Designing a minibinder for a Chryseobacterium nucleotidyltransferase-like protein

This site mixes oily side chains with acidic and basic ones across helices, strands and loops. A binder must cover the greasy parts without burying charges that have no partner. The target is a nucleotidyltransferase-like protein from Chryseobacterium, and the binder is a helical protein of 84 residues.

Target: MLNEILKKLSEKENLVFVGSVSLMLQGFDVEPKDIDIVVTDLNNLENYTEYETDSKFSFSGKRAYILGEICIDIFIEDELPEYTTINGLKCETIFCMKRYYYIILPLVDSYWQNVIKSKLKILK

Starting binder: RLREIGQEAERSIRDIKRDALAGASAEETKRRLREAHQDMVRDTIREFIRLFGPAAIPPEEKKVIAAAVRRLFWHMLQAELAKN

Folding the sequences together gives this model.
């Protein structure tokens, strides 16, 4: 199920997997609850996206639900992050993931700082 | 302080959610979320420049920081919405 969704999404050329899916695809022991992607446009996503049911809380990201319990978080950016390709799937590089963690680390509370520090240790 | 910037974003999200559930319009809620997100990006970049100097934060690094803050802000929002 998850792998089929990932393969289908990867048919879009300008789409990069980020977050826990990227970690899973790169061999880390994680179980993603959401599919996080970065895209530069919404082309070819119309069949797999539903707009948020409560549009009050939308701002720049797009949230889609697919049948069942998998949520796709779509981040629309001007440029794709640096990525590596694993079995045909574009995944943000470990370097980019570490950069994200280092940037957000001082912004979050001490509980999440400890979680992030543990992840950074694993990624080194 | 960067943690204070994060705390302000968390407070803004809580306040915006509270007001939206109390009847604030969708237009007003979206406007406040855009402002809170934009404030977080601006303040984070400004603080990184203060800490590391402007030469360490060129335009391309500002884009990286902005993208990271957008991703964090989205997850903060979803975490707050999930509390109910």
């Amino acid at each position: 199920m998850l792998n089929e969704i990932l393969k289908k999404l990867s048919e879009k050329e300008n789409l990069v997997f980020v977050g826990s899916v990227s970690l899973m695809l790169q061999g880390f022991d994680v179980e993603p609850k959401d599919i996080d992607i970065v895209v530069t446009d919404l082309n070819n996503l119309e069949n797999y996206t539903e707009y948020e049911t409560d549009s009050k809380f939308s701002f720049s990201g797009k949230r889609a639900y697919i049948l069942g319990e998998i949520c796709i978080d779509i981040f629309i950016e001007d440029e794709l992050p640096e990525y590596t390709t694993i079995n045909g799937l574009k995944c943000e590089t470990i370097f980019c993931m570490k950069r994200y963690y280092y940037i957000i680390l001082p912004l979050v509370d001490s509980y999440w700082q400890n979680v992030i520090k543990s992840k950074l240790k694993i990624l080194k | 302080r960067l943690r204070e910037i994060g705390q302000e974003a968390e407070r803004s999200i809580r306040d915006i959610k509270r007001d939206a559930l109390a009847g604030a319009s969708a237009e007003e809620t979206k406007r406040r979320l855009r402002e809170a997100h934009q404030d977080m990006v601006r303040d984070t970049i400004r603080e990184f420049i203060r800490l590391f100097g402007p030469a360490a934060i060129p335009p391309e690094e500002k884009k990286v920081i902005a993208a990271a803050v957008r991703r964090l802000f989205w997850h903060m929002l979803q975490a707050e919405l999930a509390k109910n």

All structures and outcomes here are computed, not measured. Edited residues always belong to the binder, and each design is compared with the parent sequence, the best so far.

1. Problem: Phe48 rests on target Ile103, and Gln78 hydrogen-bonds to target Arg63. Is predicted binding up, down or flat after Phe48→Val and Gln78→Asp?

Solution: Down. Neither new residue keeps a steady contact. Both are shorter and probably fall out of reach, even though aspartate could in principle pair with arginine. The parent sequence stays.

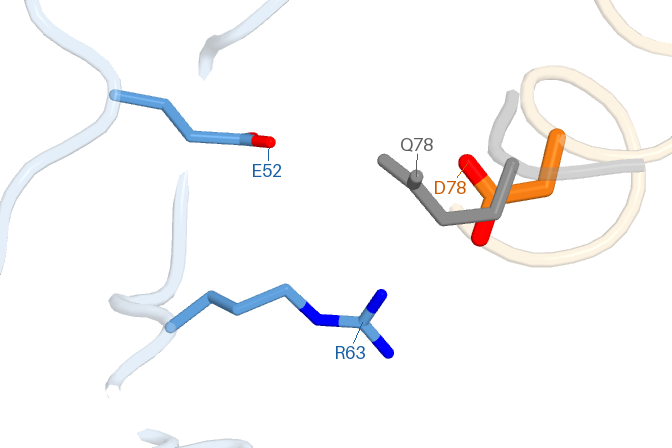
Gln78→Asp near target Glu52 and Arg63, with old side chains gray, new ones orange and target residues blue. The close-ups each come from a single predicted structure, whose polar contacts are dashed; the description keeps to bonds found in a majority of the models.

2. Problem: Leu2 lies against target Pro106 and Leu107, while Glu61 grazes target Arg99. What do Leu2→Phe and Glu61→Asn do to predicted affinity?

Solution: They leave it about the same, and are not kept. Phe2 covers the same residues, Asn61 has no lasting partner, and binder Arg70 stops packing on target Glu77.

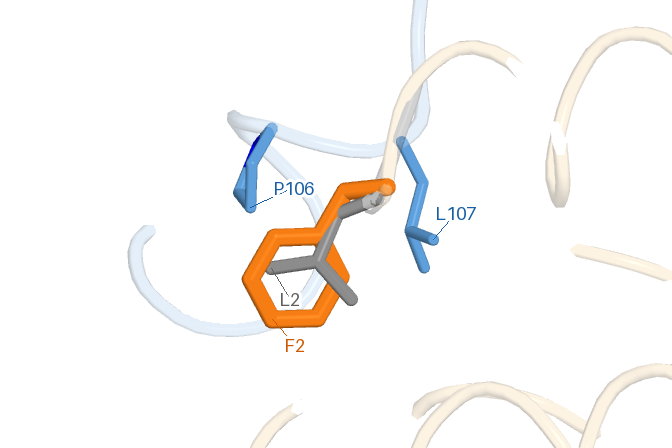
Leu2→Phe beside target Pro106 and Leu107.

3. Problem: Phe48 touches target Ile103, and Trp74 touches target Phe59, Arg63 and Phe75. What is the expected outcome of Phe48→Tyr and Trp74→Arg?

Solution: Probably unchanged binding, so the parent sequence stands. Tyr48 hydrogen-bonds to the target's Ile103 backbone. Arg74 keeps both phenylalanine contacts, bonds to the backbone of target Lys62 and Ile74, and pairs with target Asp73. These polar gains may offset the lost ring.

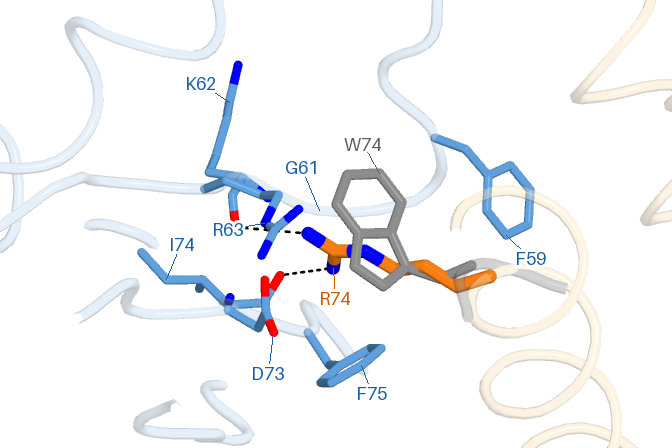
Trp74→Arg among target Phe59, Lys62, Asp73, Ile74 and Phe75.

4. Problem: Lys30 lies along target Lys56, and Phe73 meets target Phe59. Are Lys30→Asn and Phe73→Met favourable or unfavourable for modelled binding?

Solution: Neither; the pair looks neutral and is dropped. Asn30 hydrogen-bonds to the backbone of target Lys56 and Ser58, while Met73 loses contact. Target Phe59 exchanges binder Trp74 for Leu33, so gains and losses may cancel.

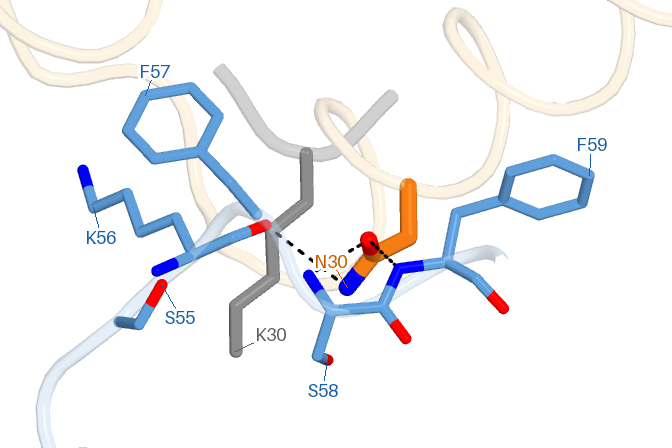
Lys30→Asn beside the target stretch from Ser55 to Phe59.

5. Problem: Phe48 touches target Ile103, and Val64 target Arg99. Arg71 lies on target Val18, Phe75 and Tyr100 and forms a salt bridge with Glu92. Which way does predicted binding move after Phe48→Trp, Val64→Ile and Arg71→His?

Solution: Down, so none is kept. Trp48 and Ile64 retain their partners, but His71 loses target Val18 and Glu92. Being short and mostly uncharged, histidine is the likeliest cause.

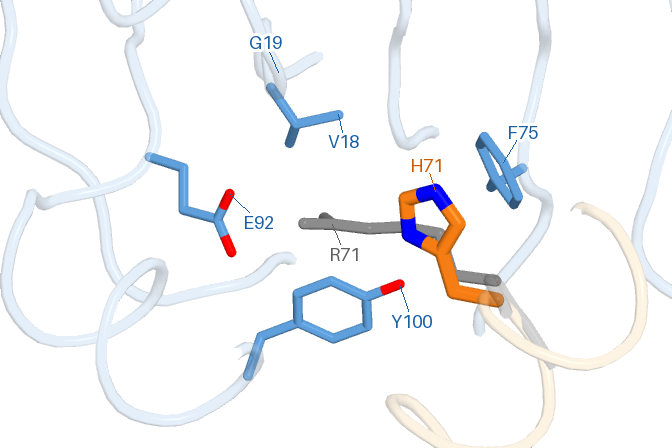
Arg71→His with target Val18, Phe75, Glu92 and Tyr100.

6. Problem: Ala20 touches target Phe57 and bonds through its backbone to target Lys56; Gln78 hydrogen-bonds to target Arg63. How do Ala20→Gly and Gln78→Phe affect computed affinity?

Solution: They raise it, and this becomes the parent sequence. Gly20 keeps only the backbone bond. Phe78 packs on target Arg63 and Asp73, while binder Leu33 and Arg34 gain target Phe59. A broad ring may suit this surface, though the edits are not tested separately.

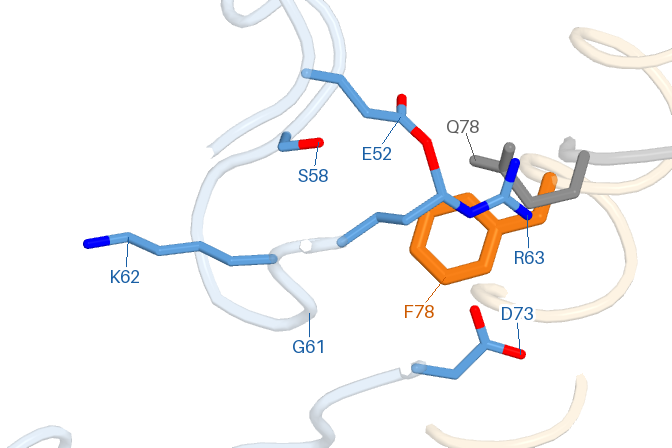
Gln78→Phe near target Lys62, Arg63 and Asp73.

7. Problem: Trp74 now covers target Ser58 through Gly61 and Phe75, and Phe78 covers target Arg63 and Asp73. What should we expect from Trp74→Glu and Phe78→Arg?

Solution: Probably diminished binding; the parent sequence stays. Glu74 hydrogen-bonds to target Ser60 and still touches Phe75, and Arg78 pairs with target Asp73. These bonds apparently cannot repay the loss of both rings.

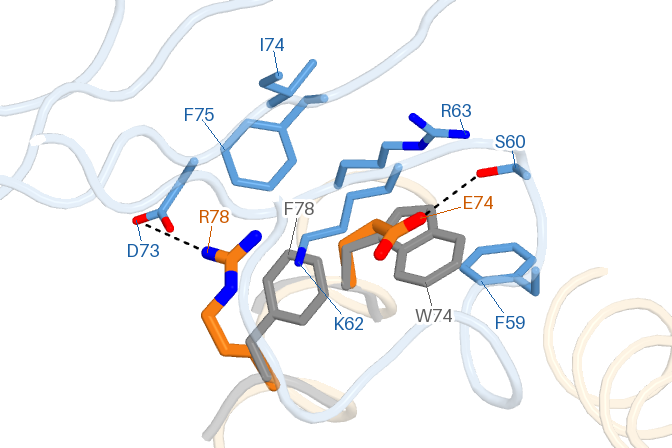
Trp74→Glu and Phe78→Arg with target Ser60, Arg63, Asp73 and Phe75.

8. Problem: Arg70 and Arg71 form salt bridges with target Glu77 and Glu92, respectively. Do the predictions favour Arg70→Tyr with Arg71→Lys?

Solution: No, the pair is unfavourable and is discarded. Tyr70 finds the target's Gly61 backbone and Phe75, but both salt bridges vanish. Lys71 also loses target Val18, suggesting that charge without arginine's reach is insufficient.

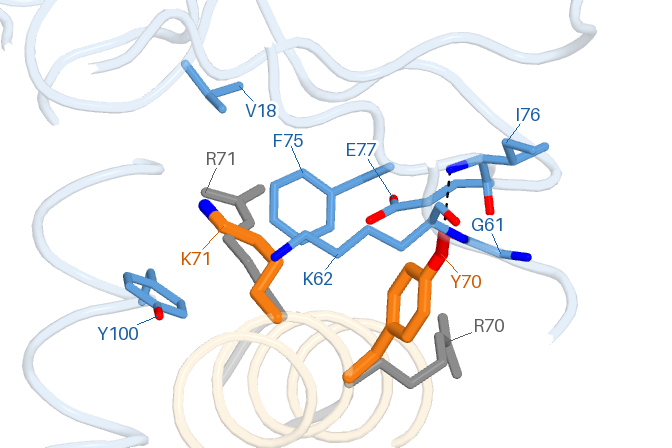
Arg70→Tyr and Arg71→Lys near target Val18, Gly61, Phe75 and Glu77.

9. Problem: Arg34 rests on target Phe59, and Arg71 reaches target Val18, Phe75, Tyr100 and Glu92. Up, down or flat: modelled binding after Arg34→Gln and Arg71→Glu?

Solution: Far down, and the parent sequence is retained. Gln34 only brushes its partner. Glu71 keeps the aromatic contacts but loses target Val18 and the salt bridge, and it plausibly repels target Glu92.

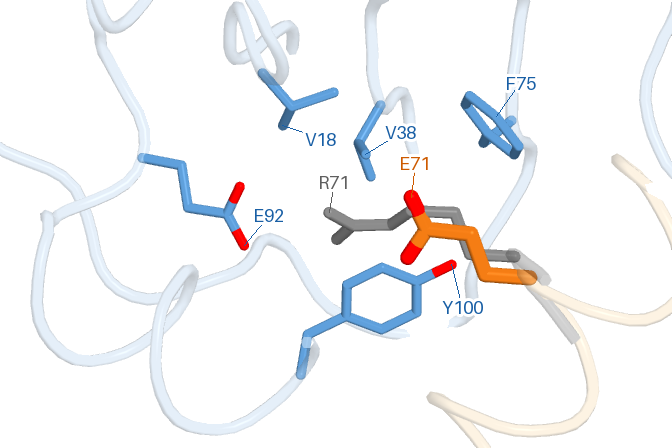
Arg71→Glu with target Val18, Phe75, Glu92 and Tyr100.

10. Problem: Phe48 touches target Ile103, Val69 grazes target Leu107, and Arg71 pairs with target Glu92. What do Phe48→Val, Val69→Gln and Arg71→Lys do to predicted affinity?

Solution: They reduce it sharply and are dropped. The binder has no reliable placement, so its contacts cannot be read. Losing Arg71 may contribute, but blame cannot be assigned.

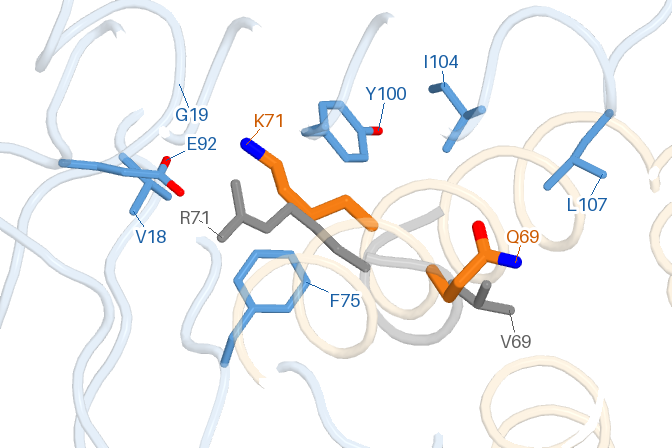
Val69→Gln and Arg71→Lys near target Glu92, Tyr100 and Leu107.

11. Problem: Ser25 skims target Lys56, and Glu61 forms a salt bridge with target Arg99 in this parent sequence. What is the expected outcome of Ser25→Gln and Glu61→Asp?

Solution: Probably much weaker binding, so neither is kept. Again the model cannot place the binder confidently. The old contacts do not explain so large a fall, since asparagine at position 61 was tolerated earlier.

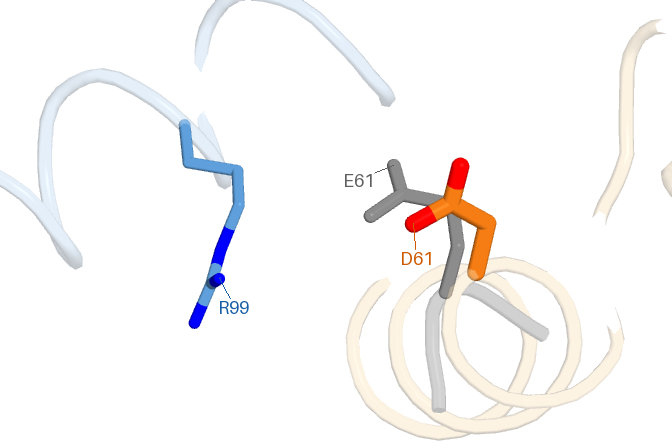
Glu61→Asp beside target Arg99.

12. Problem: Ala68 sits against target Tyr100 and Ile103, and Leu72 against target Ile104, Leu107 and Val108. Are Ala68→Ile and Leu72→Ile favourable for computed binding?

Solution: They are strongly unfavourable; the parent sequence stays. Ile68 adds target Arg99, but Ile72 keeps only Ile104, and binder Ile65 loses target Ile103. Extra bulk and branching probably spoil a close fit between helices.

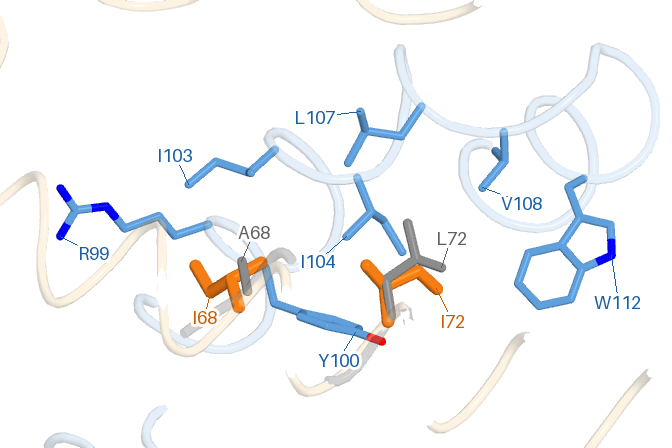
Ala68→Ile and Leu72→Ile against target Tyr100, Ile103, Ile104, Leu107 and Val108.

13. Problem: Leu2 contacts target Pro106 and Leu107, and His37 contacts target Phe59. Where does predicted binding go after Leu2→Phe and His37→Met?

Solution: Up, and both edits carry forward. Each keeps its partners, and binder Met40 regains target Leu107. Oily methionine may suit the phenylalanine ring better than histidine. Phe2 appeared in a neutral design earlier, but in different company, so the credit remains uncertain.

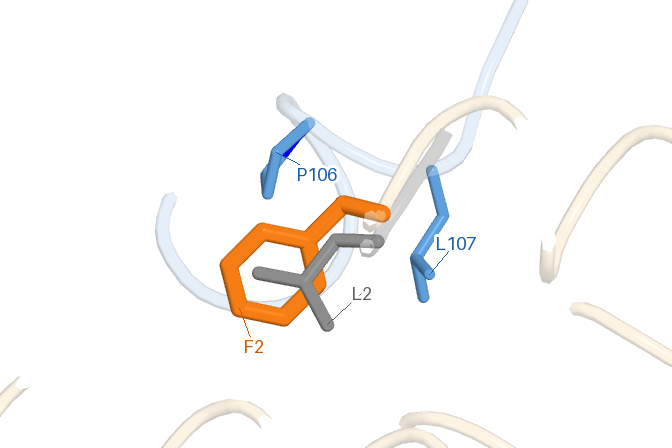
Leu2→Phe with target Pro106 and Leu107.

14. Problem: Phe48 and Ile65 both touch target Ile103, and Phe78 now spans target Gly61, Lys62, Arg63, Asp73 and Phe75. What happens to modelled affinity with Phe48→Glu, Ile65→Val and Phe78→Trp?

Solution: It rises, giving a new parent sequence. Glu48 hardly reaches its old partner, Val65 holds on, and Trp78 covers the same residues as before. The larger ring may cover them more fully, though the contacts alone do not explain the gain.

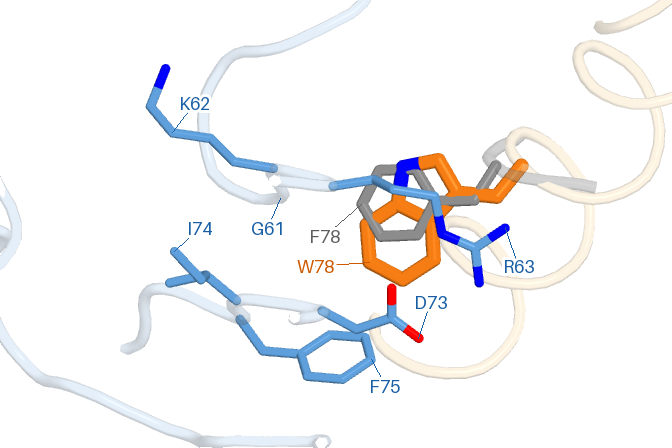
Phe78→Trp over target Gly61, Lys62, Arg63, Asp73 and Phe75.

15. Problem: Gly20 and Ala24 bond through their backbones to target Lys56, and Val64 packs on target Arg99. What is expected of Gly20→Asp, Ala24→Lys and Val64→Glu?

Solution: Probably greatly diminished binding, so all are dropped. Asp20 and Glu64 form salt bridges with their old partners, but both backbone bonds disappear. Binder Leu21 loses target Phe57, and Trp78 loses target Gly61 and Lys62. Exposed charge pairs seem poor compensation for that fit.

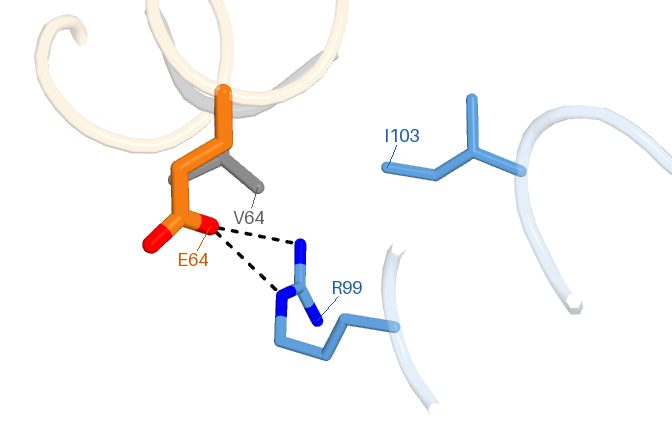
Val64→Glu near target Arg99 and Ile103.

16. Problem: Trp74 and Trp78 together cover target Ser58 through Arg63, plus Asp73 and Phe75. Are Trp74→Ser and Trp78→His favourable or unfavourable for predicted binding?

Solution: Unfavourable, and the parent sequence holds. Ser74 keeps only target Phe75, and His78 only target Arg63. The smaller side chains presumably leave too much surface uncovered.

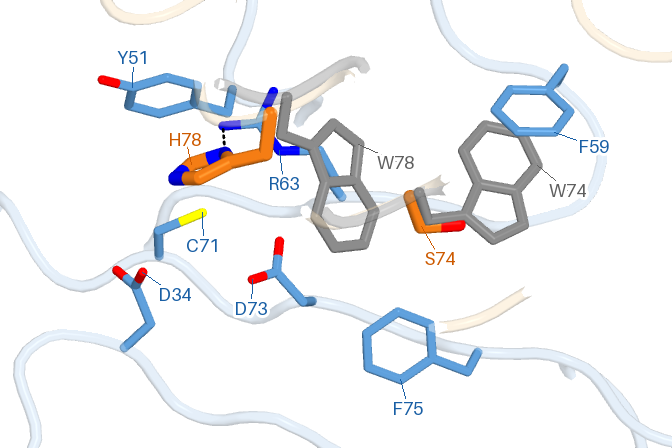
Trp74→Ser and Trp78→His near target Phe59, Arg63, Asp73 and Phe75.

17. Problem: Ile5 touches target Leu107, and Leu21 touches target Phe57. Is computed binding up, down or flat after Ile5→Tyr and Leu21→Pro?

Solution: Flat, and the edits are not adopted. Tyr5 makes only glancing contact and Pro21 nothing steady, which suggests that these positions contribute little.

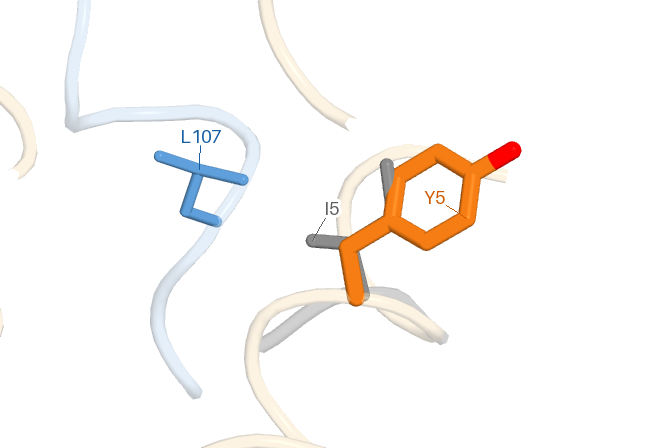
Ile5→Tyr beside target Leu107.

18. Problem: Leu72 meets target Ile104, Leu107 and Val108, while Trp78 spans target Gly61 through Arg63, Asp73 and Phe75. What do Leu72→Trp and Trp78→His do to predicted affinity?

Solution: They reduce it, so the parent sequence stays. Trp72 trades target Leu107 for Trp112, and His78 merely skims target Lys62 and Asp73. Lost coverage at position 78 is a likely cause, though Trp72 may also fit poorly.

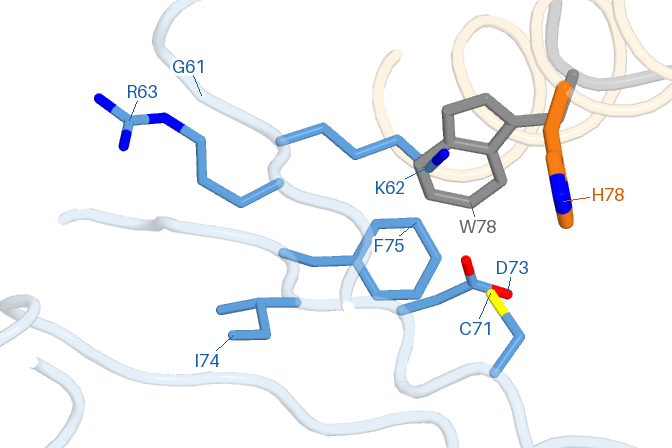
Trp78→His near target Lys62, Arg63, Asp73 and Phe75.

The best overall is design 14, which carries Leu2→Phe, Ala20→Gly, His37→Met, Phe48→Glu, Ile65→Val and Gln78→Trp. Its interface is modelled confidently, and it is predicted to bind far better than the start.

Final binder: RFREIGQEAERSIRDIKRDGLAGASAEETKRRLREAMQDMVRDTIREEIRLFGPAAIPPEEKKVVAAAVRRLFWHMLWAELAKN

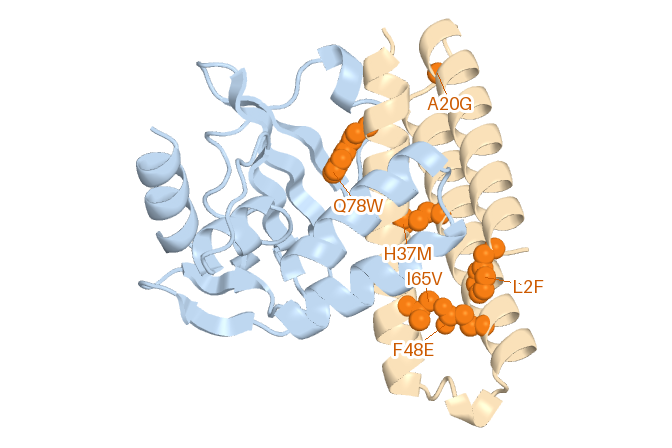
The final complex, with the target pale blue, the binder pale orange and changed side chains as orange spheres.

What does this target want? The predictions favour arginine at binder position 71, lying across target Val18, Phe75 and Tyr100 and pairing with Glu92; every design replacing it fares worse. They favour a large aromatic at 78, over target Arg63 and Asp73, and tryptophan at 74, by target Phe59 and Phe75, where arginine also appears tolerable. Small Ala68 and Leu72 suit the target's oily patch from Tyr100 to Val108. The best design also puts methionine at 37 against target Phe59 and keeps backbone bonds from positions 20 and 24 to target Lys56, while position 48 needs no ring.

The predictions argue against an acid at 71, small polar residues at 74 and 78, branched bulk at 68 and 72, and trading close packing for surface salt bridges. Because every design combines edits, these single-position preferences remain inferences.